# Reading the interface between a minibinder and a redoxin domain

A tyrosine sits among isoleucines and valines on a helical stretch of our target, a bacterial redoxin domain-containing protein. Its side chain combines a broad aromatic face with a polar tip.

Target sequence: MKERLAAGMQAPDFRFDSPWEQSLDFHKAIDGTGAVLYFLRYMGCPICQYKISEIMRDWDKLRASGKKVFIVLQSEPAIVKEHIGSEEISFAIICDPREEAFRLYGVAPGNILHYIAPSVIIKAVKAARKGFSHGKKEGKEMQRPAVFIIDGKKKITYAYYGKNIGDLPENEEILKRLKLK

The binder is a 66-residue minibinder with two helices.

Starting sequence: LHVDLDDPEVPADLIENISRHVRRLVRLLDSGKATAAKAAAIYRDFLRATAPILVRHDEKRRRRQQ

Folding the sequences together gives this model.
């Protein structure tokens, strides 16, 4: 397992597939712009679907930073495409079913206590009230999330490793860290 | 107690257990009668139902490893 990354470190490069295009290069994709790079779990996870809906809600604010937004999922491209359908999305999706990017960034699964924590159940209730339900399991159920902010020269400026499957900073905290204006 | 977190059967049973108790919590909230005590009771029921799932799958894991 790769060690955790921190602010000041070089963001690892990797090749990835999106739902629509194959064999993309991450560093090439973020050159000059940088990124907000979210590691979630897999597309069938209702907590992941809820976080994606929050990113869509706040998209205008996120894009104002000039950074590209990437969401890494443990799902195959076809499964993600099925969930998206014909909807237009503004952020990028990285399909990483073999967990290669997860390993490179040190984003590891947790344990059962992290899975059944009250905060995880609260997030599951929020997702259910938004109409998200659990779909096909496509990755590690105990997979914890993470988020990285990366500058245009591929340096990590912020790293957060979730303590459980529902633990990511609220969008407001990410926007605060992105505030260049 | 040892549970193989990569075993696909463990996640399926846990997902079902979570879904059941999440629906109970949603119904409680929608009733307009939610209290911290009632929500805590549902969470305790969830934890109580979780334990046998973990024990059952730990036993299956040990048998597969023989």
């Amino acid at each position: 397992m790769k060690e955790r990354l921190a602010a000041g470190m070089q963001a690892p490069d990797f090749r990835f597939d999106s739902p629509w295009e194959q064999s993309l290069d991450f560093h090439k994709a973020i050159d000059g712009t940088g990124a907000v790079l979210y590691f979630l779990r897999y597309m069938g996870c209702p907590i992941c679907q809820y976080k994606i809906s929050e990113i869509m809600r706040d998209w205008d604010k996120l894009r104002a930073s000039g950074k590209k937004v990437f969401i890494v999922l443990q799902s195959e491209p076809a499964i993600v495409k099925e969930h998206i359908g014909s909807e237009e999305i503004s952020f990028a999706i990285i399909c990483d079913p073999r967990e290669e990017a997860f390993r490179l960034y040190g984003v590891a699964p947790g344990n059962i206590l992290h899975y059944i924590a009250p905060s995880v159940i609260i997030k599951a209730v929020k997702a259910a009230r938004k109409g998200f339900s659990h779909g096909k399991k496509e990755g590690k159920e105990m997979q914890r999330p993470a988020v990285f902010i990366i500058d245009g020269k591929k340096k990590i400026t912020y790293a957060y490793y979730g303590k459980n499957i529902g633990d990511l900073p609220e969008n407001e905290e990410i926007l605060k860290r992105l505030k260049l204006k | 107690l040892h549970v193989d977190l990569d075993d696909p059967e463990v996640p399926a049973d846990l997902i079902e257990n979570i879904s059941r108790h999440v629906r109970r919590l949603v119904r409680l909230l929608d009733s307009g009668k939610a209290t911290a005590a009632k929500a805590a009771a549902i969470y305790r029921d969830f934890l109580r139902a979780t334990a046998p799932i973990l024990v059952r799958h730990d036993e299956k894991r040990r048998r597969r490893q023989q």

Every structure and every change in binding described here comes from a computational prediction of the interface, not from measurement. Each mutant is made from the running best and compared with it. At first that is the starting design, which the prediction cannot place reliably on the target.

## The binder's helices and N-terminal loop

L29Q in helix 1, together with L54P in helix 2, ranks worse than the start. Neither design has a dependable pose, so contacts cannot explain the result. Proline lacks the backbone hydrogen that a helix needs, which makes it a plausible liability.

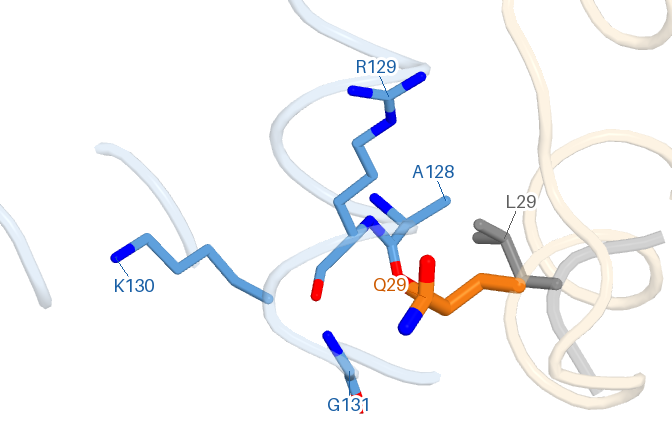
Binder mutation L29Q, with the old binder laid onto the new pose, shows the old side chain in gray, the new one in orange and target A128, R129, K130 and G131 in blue. Each close-up shows one of several predicted models, with close polar atoms joined by dashes; the text counts only contacts that most of the models share.

With L5M in the N-terminal loop and Y43L and F46V in helix 2, the mutant comes out behind in the prediction. Two aromatic rings give way to smaller aliphatic groups, which may cost packing surface, but the placement is too uncertain to tell.

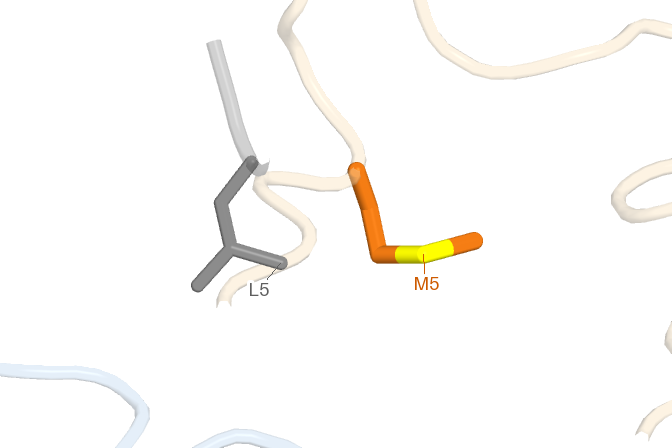
Binder mutation L5M is shown with the old binder laid onto the new pose and no target residue close enough to draw.

Y43W alone also ranks worse. A larger ring at this position does not settle the binder onto the target, and there are no trustworthy contacts to interpret.

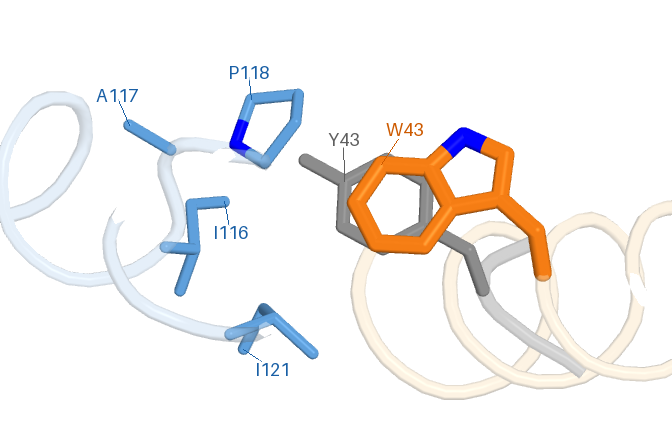
Binder mutation Y43W appears with target I116, A117, P118 and I121.

## Helix 1 opposite target Y115 and H134

The next mutant pairs L5S with I15F in helix 1, and the modelled interface improves. The binder now adopts a credible pose, with its F15 against target H134, while its S5 makes no lasting contact. Packing a phenyl ring against histidine is a reasonable source of the gain, although the loop mutation could contribute indirectly. Both mutations are carried forward.

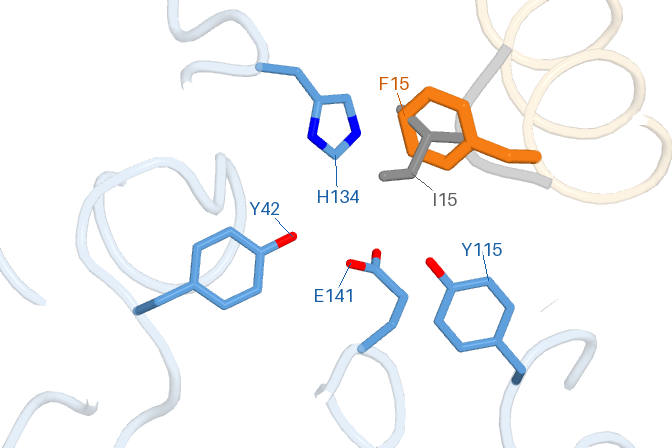
Binder mutation I15F is drawn with target Y42, Y115, H134 and E141.

P8A and I18E in helix 1, combined with Y43D, rank far worse. In the running best, binder I18 rests on target Y115, while binder Y43 hydrogen-bonds to the backbone of target I116 and lies against P118. Binder P8 has no regular partner. The mutant loses its defined pose, probably because carboxylates are costly to bury against such a nonpolar surface.

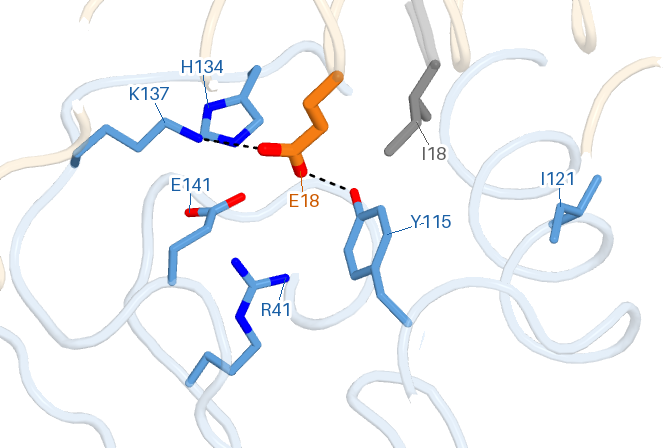
Binder mutation I18E is shown among target residues including Y115, I121, H134 and E141.

Predicted affinity falls sharply with E9S, L14N and F15M, all in helix 1. Binder E9 has no steady contact to lose, but L14 covers target I112 and I116, and binder F15 meets target H134. The mutant cannot be placed with confidence. A polar amide facing isoleucines and the loss of the ring are both possible causes.

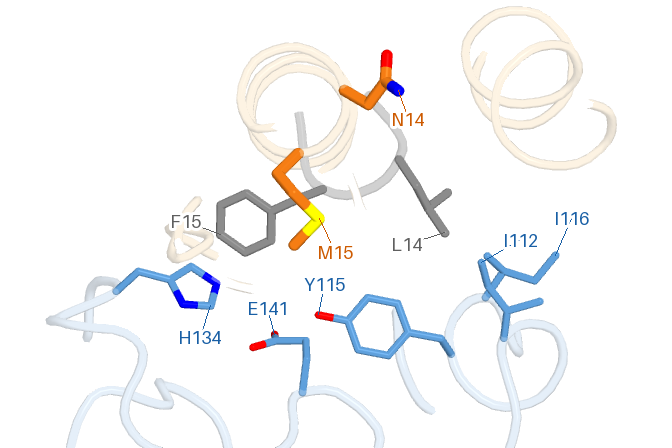
Binder mutations F15M and L14N, laid onto the earlier design's pose, appear with target I112, Y115, I116, H134 and E141.

I18M by itself comes out ahead in the prediction and joins the running best. Methionine keeps the contact with target Y115 and also reaches I121. The pose shifts, bringing binder L14 onto target Y115 and binder F15 onto target E141. A longer, flexible, unbranched side chain seems to fit this hydrophobic patch better than isoleucine does.

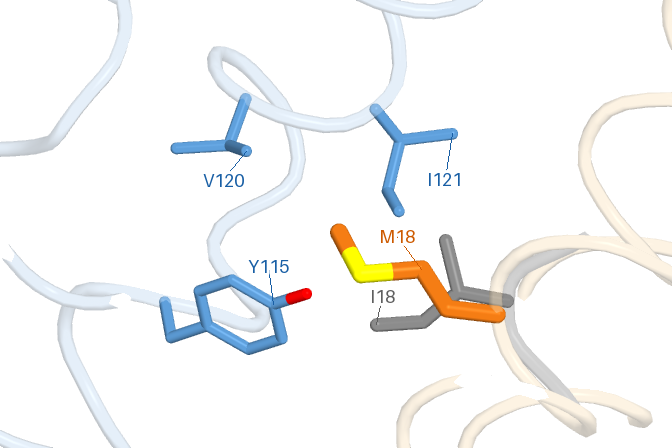
Binder mutation I18M is drawn with target Y115, V120 and I121.

## Binder position 46 and the ends of helix 1

L29P with F46I is expected to be a much weaker binder. Before the change, binder L29 leans on target R129, and binder F46 lies across target I116 and I121. Afterwards no reliable pose remains. Proline may distort helix 1, and isoleucine may be too small to replace the ring, but these effects cannot be separated.

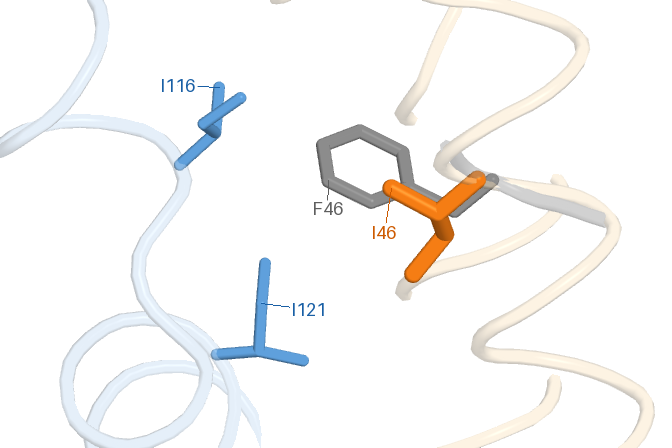
Binder mutation F46I, laid onto the earlier design's pose, is shown with target I116 and I121.

E9A and P11N, early in helix 1, come with F46Y, and the mutant ranks far better. Binder P11 only grazes target I112, whereas N11 lies against target K140 and E141 and hydrogen-bonds to the E141 backbone. Binder A9 gives up a faint touch on target M142, and binder Y46 keeps the partners of F46.

The pose shifts too. Binder V3, S5 and D6 pick up target M142, P109 and K140, respectively, while binder P8 and V10 lose contacts. This suggests a gain from rearranging the N-terminal region, though no single mutation can be credited. All three are kept.

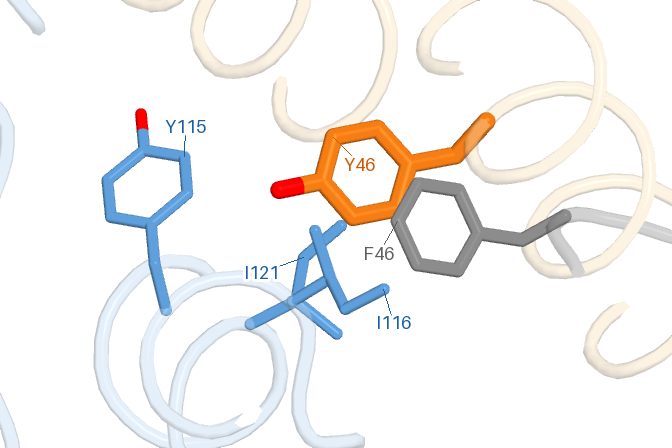
Binder mutation F46Y appears with target Y115, I116 and I121.

## Binder position 15 and the hydrophobic centre

Predicted affinity rises with F15I and the helix 2 mutation P52A, and both are carried forward. Binder F15 by now touches target Y42, H134, K136, K137 and E141, of which isoleucine retains H134, K137 and E141. Binder V3, S5 and N11 also shed contacts, and position 52 has no steady partner in either form. The contacts do not explain the gain. Replacing proline with alanine may instead stabilize helix 2.

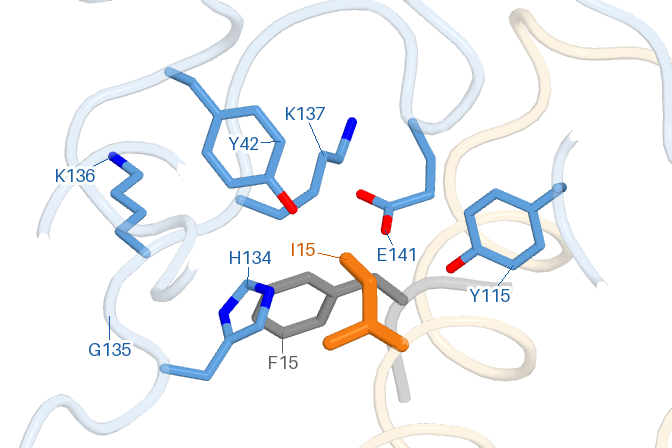
Binder mutation F15I is drawn with target residues including Y42, H134, K136, K137 and E141.

Under I15L and Y46N, the modelled interface deteriorates severely. The pose becomes uncertain, so neither the packing of binder position 15 on the target's H134 loop nor that of binder position 46 on target I116 and I121 can be traced. Small, polar asparagine looks poorly suited to those isoleucines, although leucine's different branching may also matter.

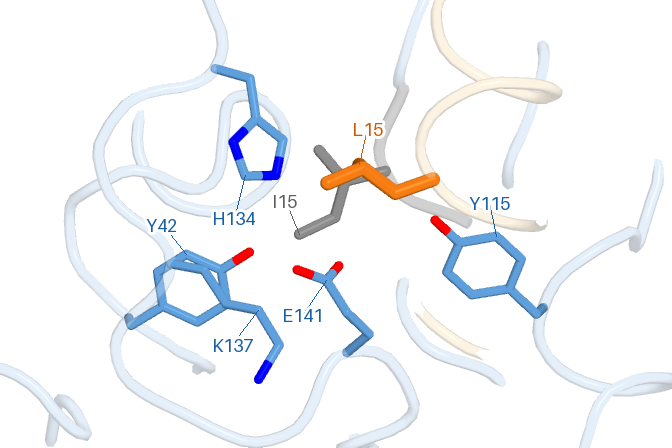
Binder mutation I15L is shown with target Y42, Y115, H134, K137 and E141.

M18I and V26D in helix 1, plus L47F in helix 2, come out far behind in the prediction. In the running best, binder M18 meets target Y115 and I121, binder V26 meets target R129, and binder L47 meets target I116. The mutant has no dependable placement. M18I undoes an earlier gain, but isoleucine has supported a pose before, so the new charge or the bulkier ring probably adds to the damage.

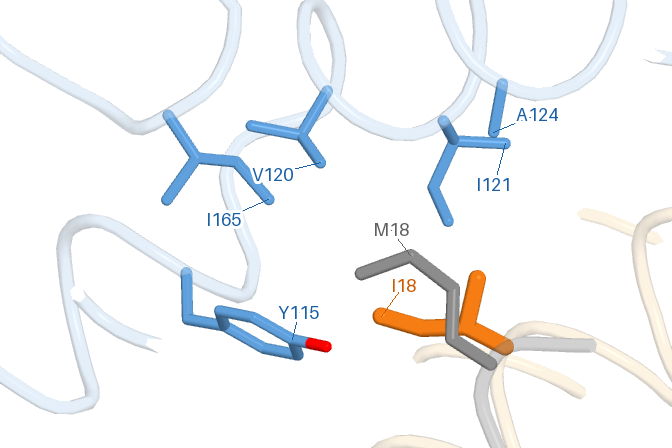
Binder mutation M18I appears with target Y115, V120, I121, A124 and I165.

## The edges at target R129 and M142

I15V with D30K, in helix 1, ranks about the same, so the running best stays. Valine preserves the contacts with target H134, K137 and E141. Binder D30 forms a salt bridge with target R129, which lysine loses without finding another partner. The bridge apparently adds little, as is common for ion pairs exposed to water, unless valine offsets its loss.

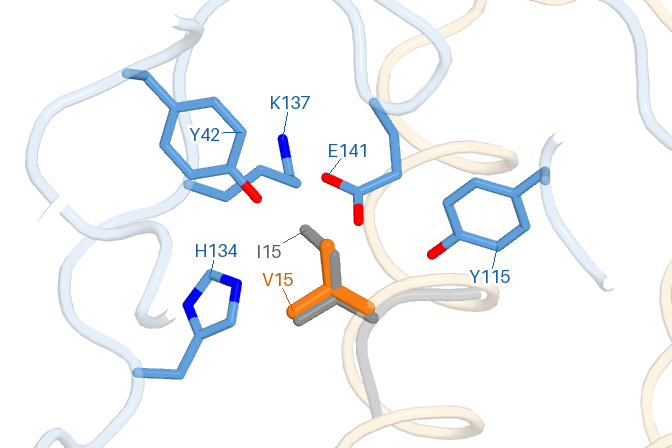
Binder mutation I15V is drawn with target Y42, Y115, H134, K137 and E141.

The mutant carrying S5L, N11S and L29V is expected to be a stronger binder and becomes the running best. Binder S5 merely brushes target K140 and E141, whereas the restored leucine settles on target I112 and M142. Binder S11 keeps target K137 but releases E141, and binder V29 stays on target R129.

Elsewhere, binder L14 gains target I112 and binder V26 gains target V125. Binder V3 leaves target M142, and binder D6 loses its salt bridge to target K140. Added nonpolar packing plausibly outweighs these losses, though the credit belongs to the three mutations jointly.

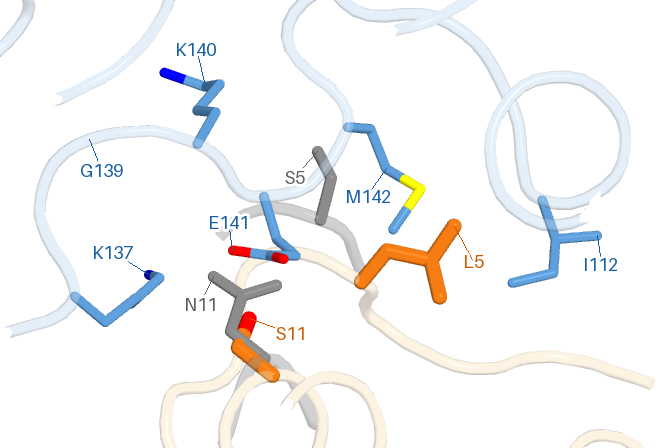
Binder mutations N11S and S5L are shown with target I112, K137, G139, K140, E141 and M142.

## Helix 2 opposite target I116, and its helix 1 neighbours

Y46F alone leaves predicted affinity essentially unchanged, and tyrosine stays. Either ring covers target I116 and I121, and the mutant adds a backbone hydrogen bond between binder L14 and target Y115. The hydroxyl appears dispensable here, which hints that the earlier gain involving F46Y owes more to its companion mutations.

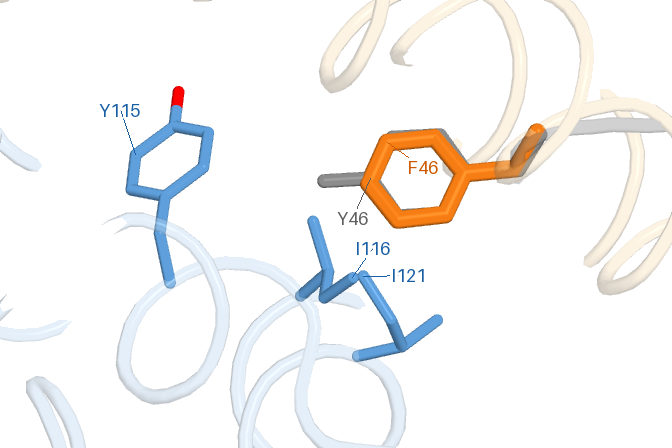
Binder mutation Y46F appears with target Y115, I116 and I121.

Together, S11P, I15F and L47T rank far worse. Binder P11 only skims target K137 and E141, binder F15 keeps target H134 and E141 but loses K137, and binder T47 scarcely reaches target I116. Binder L5, D6 and L14 also lose their packing on target M142, K140 and Y115, respectively. Both P11 and F15 occur in earlier running bests, so any harm from them may depend on context. Threonine is probably too short and polar to stand in for leucine.

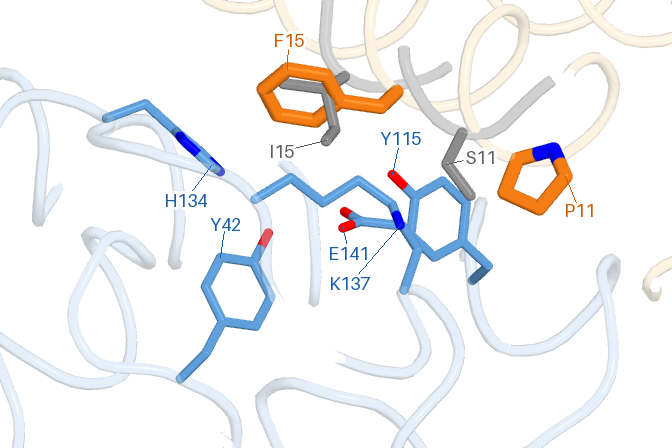
Binder mutations I15F and S11P are drawn with target Y42, Y115, H134, K137 and E141.

V26A with L47I comes out level in the prediction and is not kept. Alanine makes only glancing contact with target V125 and R129, where valine sits snugly, while binder I47 maintains the packing on target I116. Position 26 seems able to lose some bulk, and position 47 seems to accept another aliphatic side chain of similar size.

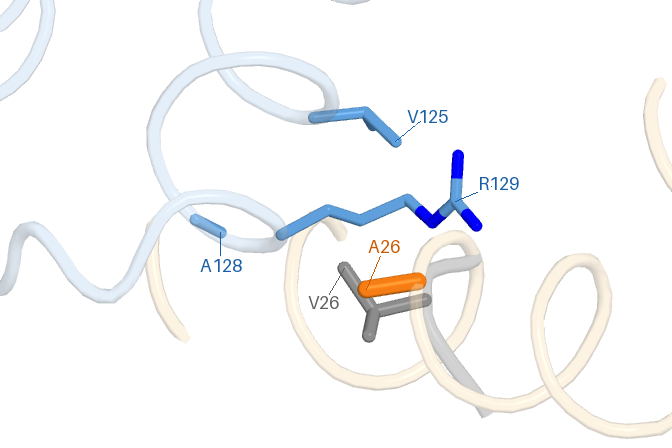
Binder mutation V26A is shown with target V125, A128 and R129.

## The whole interface

The best design overall is the one produced by S5L, N11S and L29V. It ranks far better than the start and has a confidently predicted interface. Its net mutations are E9A, P11S, I18M, L29V, F46Y and P52A, since positions 5 and 15 return to their original residues.

Final sequence: LHVDLDDPAVSADLIENMSRHVRRLVRLVDSGKATAAKAAAIYRDYLRATAAILVRHDEKRRRRQQ

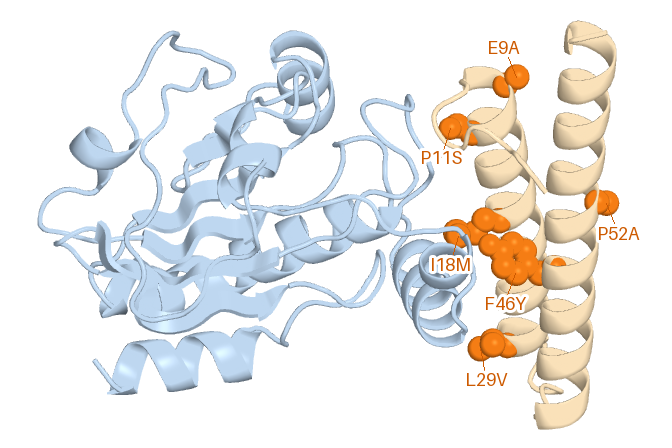
The final complex shows the target in pale blue and the binder in pale orange, with side chains that differ from the start as orange spheres.

The predictions favor a continuous hydrophobic face over target I112, Y115, I116 and I121. On binder helix 1, that means leucine at 14 and methionine at 18, the latter being the only gain isolated by a single mutation. On helix 2, it means tyrosine at 43 to hydrogen-bond to the target backbone, phenylalanine or tyrosine at 46, and leucine or isoleucine at 47.

Around this centre, the favored designs place binder L5 on target I112 and M142, a small polar residue at binder position 11 near target K137, and isoleucine or valine at binder position 15 against target H134. Binder V22, L25, V26 and V29 extend the aliphatic surface along target A124, V125 and R129. Salt bridges at the edges appear to matter less.

The predictions disfavor mutants that put charged or small polar side chains into the hydrophobic centre, remove the rings at binder positions 43 and 46, or introduce proline into a helix. These warnings come from combined mutations, so they are firmer as a pattern than as verdicts on any one substitution.